# Substitutions in a minibinder against a DUF3368 domain-containing protein

The target is a DUF3368 domain-containing protein from the DPANN group.

Target sequence: MADKFSAVSDSGPIIHLSEIDATKAFNIFKELVIPDEVSREIRNLRIPSIRIIQLDQKHKDITKFLAVSYNLDLGEAEAISLCMQENIKILFTDDLEARTIAKHYKLEVHGTIGILVKSFRAGIFAEKEVTSKLELLRTKSSLFLTKDLLDWSIKQIKEYSRRKR

Starting binder, the first template: MISEEARERIEFVYETYEKNVKKLIEEYRKSGDKSEESRKEFIKELKKLFDTQKFLIEYIEKND

The two are predicted to dock like this:
Amino acid sequence: MADKFSAVSDSGPIIHLSEIDATKAFNIFKELVIPDEVSREIRNLRIPSIRIIQLDQKHKDITKFLAVSYNLDLGEAEAISLCMQENIKILFTDDLEARTIAKHYKLEVHGTIGILVKSFRAGIFAEKEVTSKLELLRTKSSLFLTKDLLDWSIKQIKEYSRRKR
Amino acid sequence: MISEEARERIEFVYETYEKNVKKLIEEYRKSGDKSEESRKEFIKELKKLFDTQKFLIEYIEKND
């Protein structure tokens, strides 16, 4: 079993996995860290592995600095700043602008699909379960997901399973 | 010598700083508030932008 890891997330991946009843995927994390604004966005969700960490004043200043020049919402800018504050190198976001900015600061960036794929590789979901969740992510959740990306993701899962046999 | 990727990241920080400064100046001008309190707040915010830029450049260096 792969070692669990710590990461920061904005609200998007958490909301989308909740929309499709896939929150057991969060068991891949040793600690999933979120800033205060993200905690407010998800306050009605119960995800036991989440730790809320406040930004200090310097990182609040960085949040404003990043947000004014980019089309980021507050939670996205806070999540990038929280990675810096906590020296966490892995960020989960589905926002394309946030991904671009985070990469300038050498953050490893993944989206909601990445959580599902990692949960499959960790044995939390079986192949058919995670494939079904990926399809639900496109059809049921508020996440925009092209069919090409969905099909590619399912192909990667099936290829992984074939190699493991 | 810093990497080409670090040079590009530093340039990105300078561009972000420039946008922040322009927005701050425009907000101050549009406010029309000429009080000493407003002027002190403008200078304080400008100093924060400089400190933030410095911090981000140091962060890029540390992680290069």

All structures and binding effects here are computed, and would need experiments to confirm them.

## Leu49Phe and Phe55Asp

Were the binder to take on Leu49Phe and Phe55Asp, the predicted result would be a loss of binding. In the second helix, Phe49 rests against target Phe65, which leucine only grazed. Asp55 stays beside target Lys58 but gives up Ile62, a hydrophobic contact whose loss may outweigh the gain.

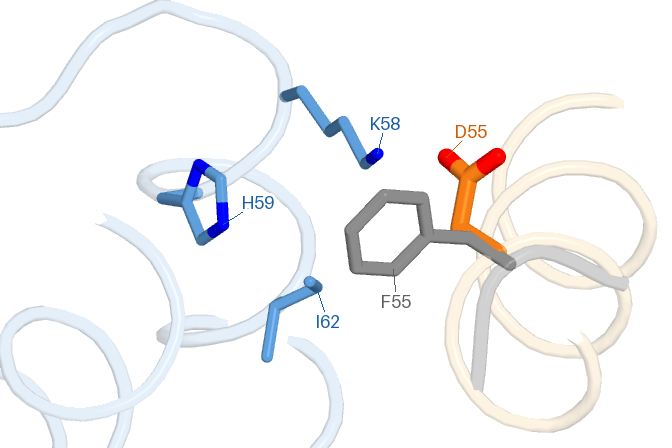
Phe55Asp, with the old side chain gray, the new one orange, and target Lys58, His59 and Ile62 blue. Throughout, dashed lines are the polar contacts of just the one model drawn; the text counts only contacts that most of the models share.

## Lys19Arg and Lys48Arg

The Lys19Arg/Lys48Arg mutant is predicted to bind much like the template. In the first helix, Arg19 adds a hydrogen bond to the backbone of target Ser69 and reaches Tyr70. In the second, Arg48 forms a salt bridge with target Asp61. These polar contacts may do little more than replace interactions with water, and the template stands.

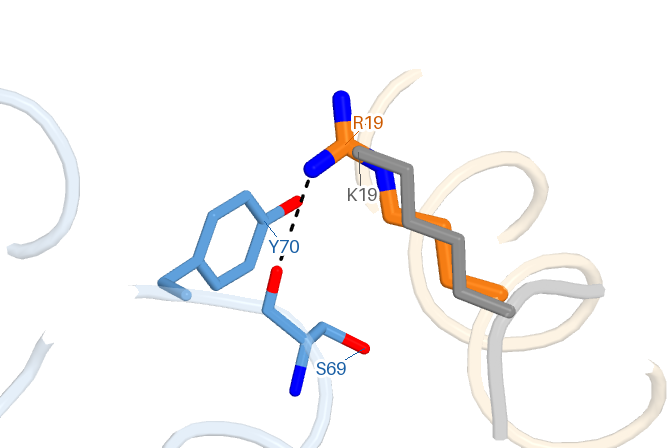
Lys19Arg beside target Ser69 and Tyr70.

## Thr16Ser, Lys44Glu and Leu49Phe

Against the target, the Thr16Ser/Lys44Glu/Leu49Phe mutant is computed to perform worse than the template. Ser16 preserves threonine's contacts, position 44 has no lasting partner, and Phe49 only brushes target Phe65. Farther off, hydrogen bonds from binder Tyr59 and Asn63 to target Lys89 and Lys106 disappear, but no single substitution can be blamed.

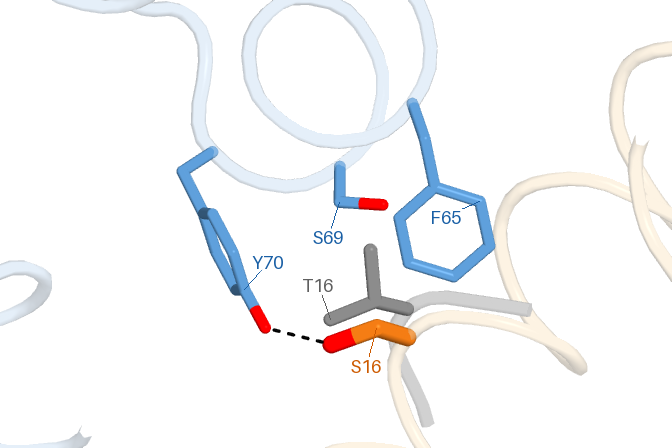
Thr16Ser among target Phe65, Ser69 and Tyr70.

## Arg9Tyr, Phe12Ile and Phe55His

In the predictions, the Arg9Tyr/Phe12Ile/Phe55His mutant fares far worse than the template. Originally, Arg9 hydrogen-bonds to the backbone of target His104, Phe12 lies against target Tyr70 and His104, and Phe55 covers target Lys58 and Ile62. The mutant cannot be placed reliably, so its contacts are unknown; disturbing both helices may remove too much support.

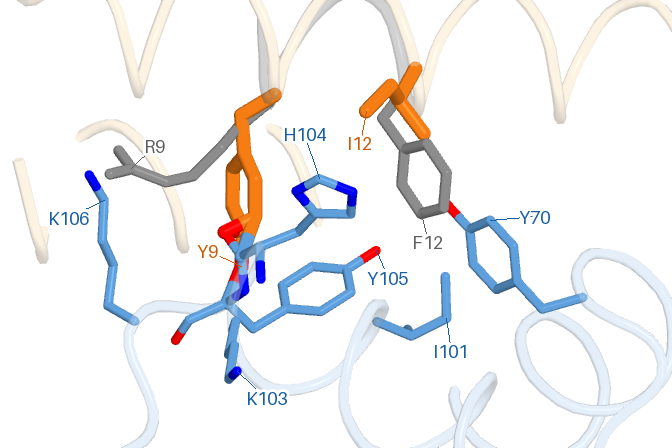
Arg9Tyr and Phe12Ile near target Tyr70, His104 and Lys106.

## Tyr17Trp and Ile60Thr

Introducing Tyr17Trp and Ile60Thr would be expected to weaken binding. Trp17 meets target Phe65 as tyrosine did, while Thr60 nearly loses the contact isoleucine made with target Tyr105. A smaller, polar side chain is plausibly a poor partner for that ring, though the tryptophan may also contribute.

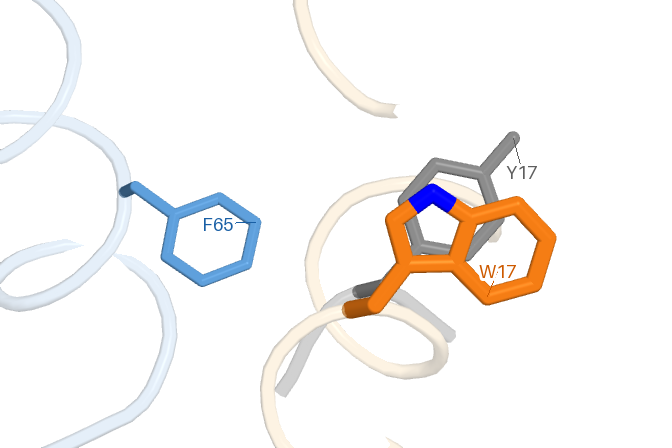
Tyr17Trp next to target Phe65.

## Thr16Ser, Lys48Arg and Ile60Val

The Thr16Ser/Lys48Arg/Ile60Val mutant is predicted to be a stronger binder and becomes the template. Ser16 keeps the hydrogen bond to target Tyr70, and Val60 maintains hydrophobic contact with target Tyr105, which binder Phe12 now also reaches. Arg48 gains a salt bridge to target Asp61, while that between binder Glu45 and target Lys64 lapses. Ser16 and Arg48 both appeared earlier in mutants that brought no gain, so the benefit may lie in Val60 or in the combination.

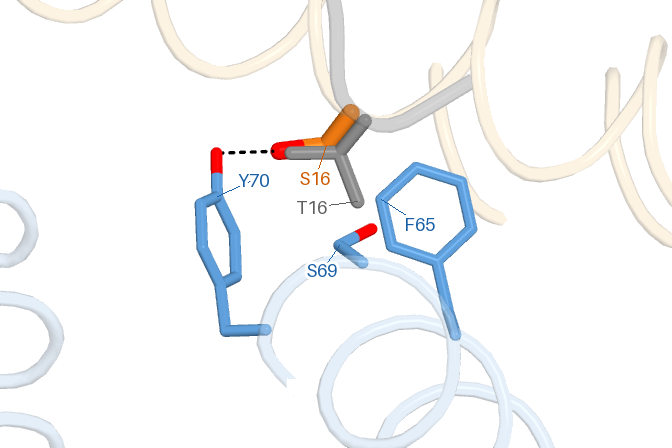
Thr16Ser with target Phe65, Ser69 and Tyr70.

## Arg9Tyr, Phe12Gln and Phe55Leu

The Arg9Tyr/Phe12Gln/Phe55Leu mutant is computed to perform worse than the new template. Phe12 contacts target Tyr70, Ile101, His104 and Tyr105, whereas Gln12 merely skims Tyr70. Tyr9 forfeits the hydrogen bond to target His104, and Leu55 falls short of target Ile62. A new salt bridge from binder Glu5 to target Lys106 apparently cannot compensate.

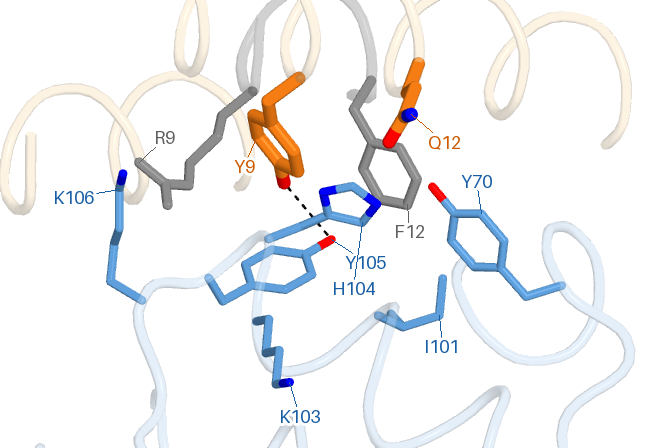
Arg9Tyr and Phe12Gln near target Tyr70, Ile101, His104 and Tyr105.

## Val13Gln, Arg48Leu and Leu56Ile

As modelled, the Val13Gln/Arg48Leu/Leu56Ile mutant falls far behind the template. Gln13 trades nonpolar contact with target Tyr105 for a hydrogen bond, and Leu48 cannot form the salt bridge to target Asp61. Ile56, branching closer to the backbone than leucine, loses target Met84. Poorer packing around Met84 and Tyr105 is one likely cost.

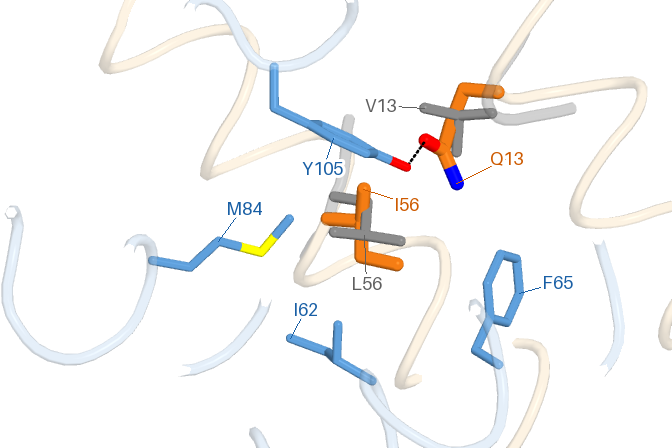
Leu56Ile and Val13Gln with target Ile62, Phe65, Met84 and Tyr105.

## Phe55Leu and Tyr59His

Were the template to acquire Phe55Leu and Tyr59His, predicted binding would decline. Leu55 again misses target Ile62. His59 still meets target Met84 and Tyr105 but lacks tyrosine's hydrogen bond to Lys89. Every mutant replacing Phe55 has lost ground, suggesting that its large ring matters, although it is never changed alone.

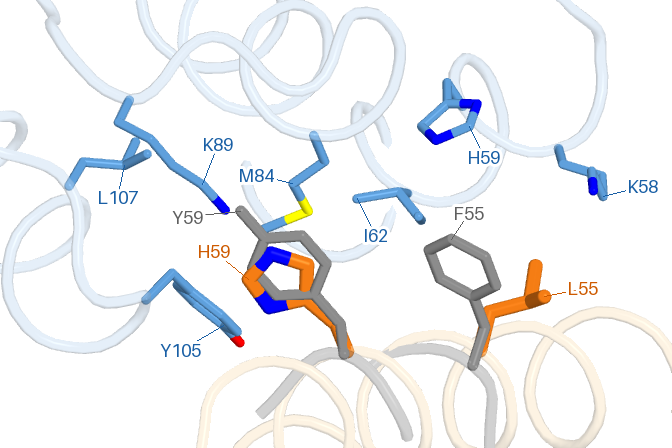
Tyr59His and Phe55Leu near target Lys58, Ile62, Met84, Lys89 and Tyr105.

## Arg9Ala and Val13Leu

The Arg9Ala/Val13Leu mutant is essentially no different from the template in computed binding, and is not carried forward. Ala9 touches target His104 without arginine's hydrogen bond, and Leu13 makes only glancing contact with target Phe65 and Tyr105. Removing a positive charge near target Lys106 may offset these losses.

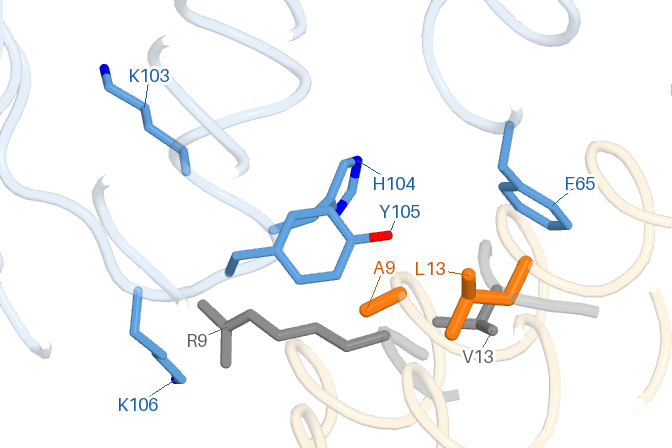
Arg9Ala and Val13Leu with target Phe65, His104, Tyr105 and Lys106.

## Ser16Leu and Asn20Ser

Against the target, the Ser16Leu/Asn20Ser mutant is expected to perform far worse than the template. Leu16 adds bulk among target Phe65, Ser69 and Tyr70 and has no hydroxyl to bond with Tyr70. One turn along, Ser20 keeps a hydrogen bond to target Ser69 but loses Val68 and the bond to Phe65's backbone. Position 16 may need a small, polar residue.

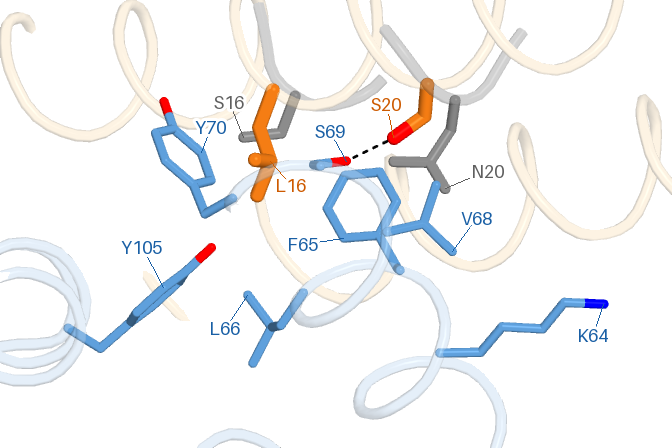
Ser16Leu and Asn20Ser beside target Phe65, Val68, Ser69 and Tyr70.

## Thr52Lys and Gln53Met

In the predictions, the Thr52Lys/Gln53Met mutant does far worse than the template. Lys52 retains threonine's partners, target Ile62 and Phe65, and reaches Asp61 without forming a salt bridge. Met53, like glutamine, hardly meets target Phe65. Placing a charge against this hydrophobic patch is probably costly.

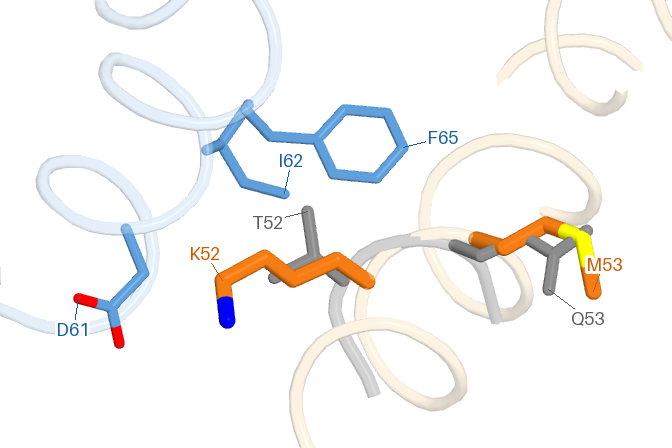
Thr52Lys and Gln53Met near target Asp61, Ile62 and Phe65.

## Leu56Val and Tyr59Met

Adopting Leu56Val and Tyr59Met would bring a large predicted loss of binding. In the template, Leu56 spans target Ile62, Phe65, Met84 and Tyr105, with binder Tyr59 sharing the last two. No trustworthy arrangement emerges for the mutant, but a shorter side chain and a missing ring could leave this hydrophobic cluster underfilled.

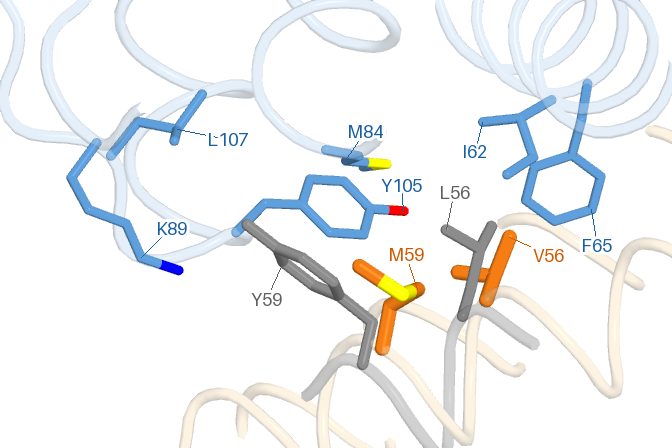
Leu56Val and Tyr59Met with target Ile62, Phe65, Met84, Lys89 and Tyr105.

## Ser16Gln and Val60Tyr

The Ser16Gln/Val60Tyr mutant is computed to be a far weaker binder than the template. Both substitutions enlarge compact residues, one against target Phe65 and Tyr70, the other against target Tyr105. Crowding is a reasonable guess, but the modelled complex is too uncertain to show it.

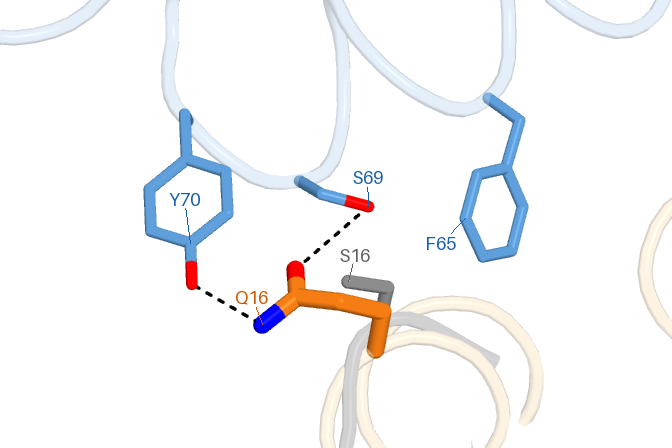
Ser16Gln near target Phe65, Ser69 and Tyr70.

## Val13Ile and Gln53Asn

The Val13Ile/Gln53Asn mutant is predicted to perform worse than the template. Valine sits against target Tyr105, whereas Ile13 only grazes it and Phe65. Position 53 stays marginal. Since Leu13 loosened the same contact in a mutant that held level, the contacts do not fully explain this result.

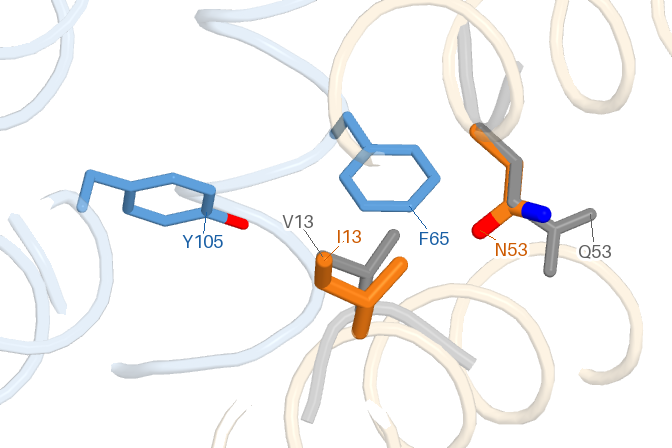
Val13Ile and Gln53Asn with target Phe65 and Tyr105.

## Lys19Arg and Asn20Ala

As modelled, the Lys19Arg/Asn20Ala mutant outperforms the template and replaces it. Arg19 keeps the bond to the backbone of target Ser69 and adds contact with Tyr70. Ala20 surrenders asparagine's hydrogen bonds, yet binder Gln53 settles against target Phe65 and binder Glu45 pairs again with target Lys64.

Asparagine's bonds may not repay the cost of shedding water, and alanine favors a helix. That Asn20 is dispensable here also points to Leu16 as the likelier liability in Ser16Leu/Asn20Ser.

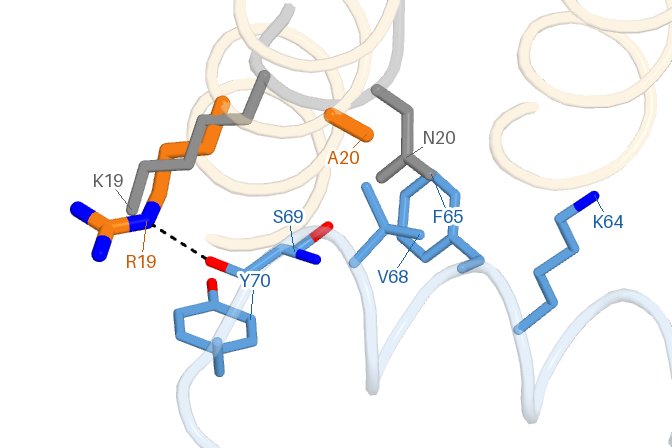
Asn20Ala and Lys19Arg beside target Phe65, Val68, Ser69 and Tyr70.

## Lys44Glu and Leu49Phe

Were this template to take on Lys44Glu and Leu49Phe, predicted binding would improve, and both are carried forward. Position 44 still has no steady partner. Phe49 lies against target Phe65 and Val68, where leucine scarcely reached Phe65, and binder Ala20 now meets that ring too. The gain comes despite Arg48 losing its salt bridge to target Asp61.

Both earlier mutants containing Phe49 fared worse, but they retained Asn20 and carried other substitutions. The smaller Ala20 may give the ring room to settle.

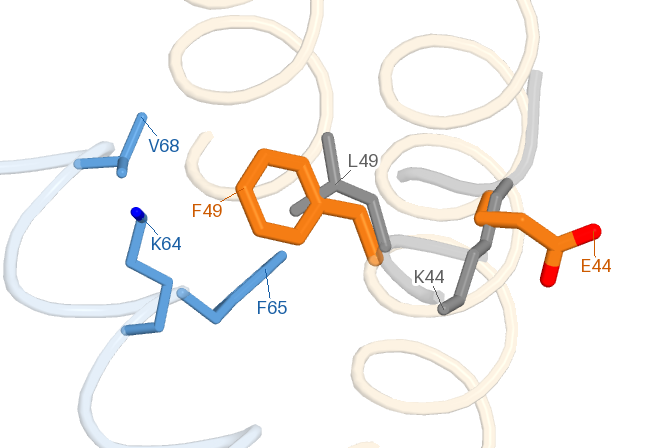
Leu49Phe and Lys44Glu with target Lys64, Phe65 and Val68.

## Phe12Val and Leu56Met

The Phe12Val/Leu56Met mutant is expected to bind far more weakly than the template. Val12 retains target His104 but loses Tyr70, Ile101 and Tyr105, while Met56 exchanges target Phe65 for Leu66. Both replacements are hydrophobic, so size and shape appear to matter as well.

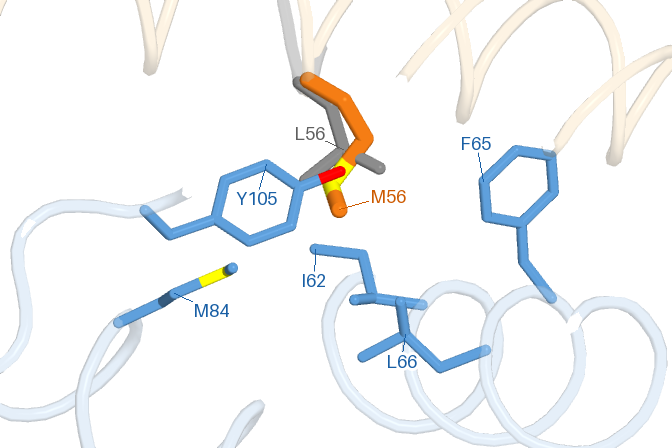
Leu56Met among target Ile62, Phe65, Leu66, Met84 and Tyr105.

## The substitutions carried forward

The best design combines Thr16Ser, Lys19Arg, Asn20Ala, Lys44Glu, Lys48Arg, Leu49Phe and Ile60Val. It is predicted to bind far better than the starting binder, with a confidently modelled interface.

Final sequence: MISEEARERIEFVYESYERAVKKLIEEYRKSGDKSEESRKEFIEELKRFFDTQKFLIEYVEKND

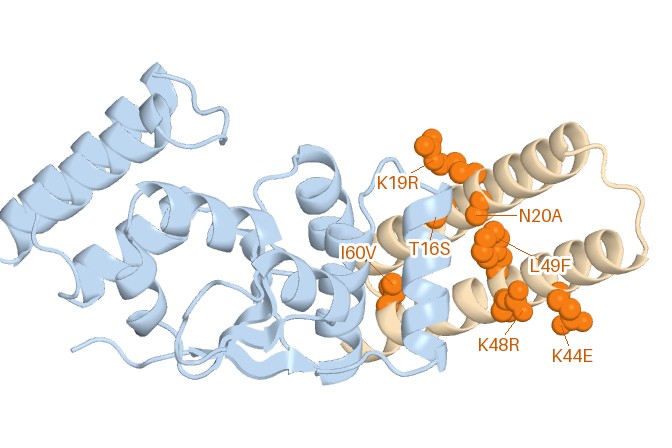
The final complex, with the target pale blue, the binder pale orange, and side chains that differ from the start as orange spheres.

## What this target asks of a binder

The predictions favor close hydrophobic cover of target Ile62, Phe65, Met84 and Tyr105, though each preference is inferred from combined substitutions. On the binder's second helix, this means leucine at 56, aromatic rings at 55 and 59, a compact uncharged residue at 52 and a small nonpolar one at 60. Phenylalanine at 49 is favored when alanine occupies 20.

On the first helix, they favor phenylalanine at 12, reaching target Tyr70 and His104, and a small hydroxyl-bearing residue at 16, bonded to Tyr70. Valine suits 13 and arginine suits 19, while Arg9 appears replaceable.

They disfavor bulk at 16, charge at 52, loss of the rings at 12 and 55, reshaping Leu56, and polar or bulky residues at 60. Extra hydrogen bonds and salt bridges seem a poor exchange for well-fitted nonpolar contact.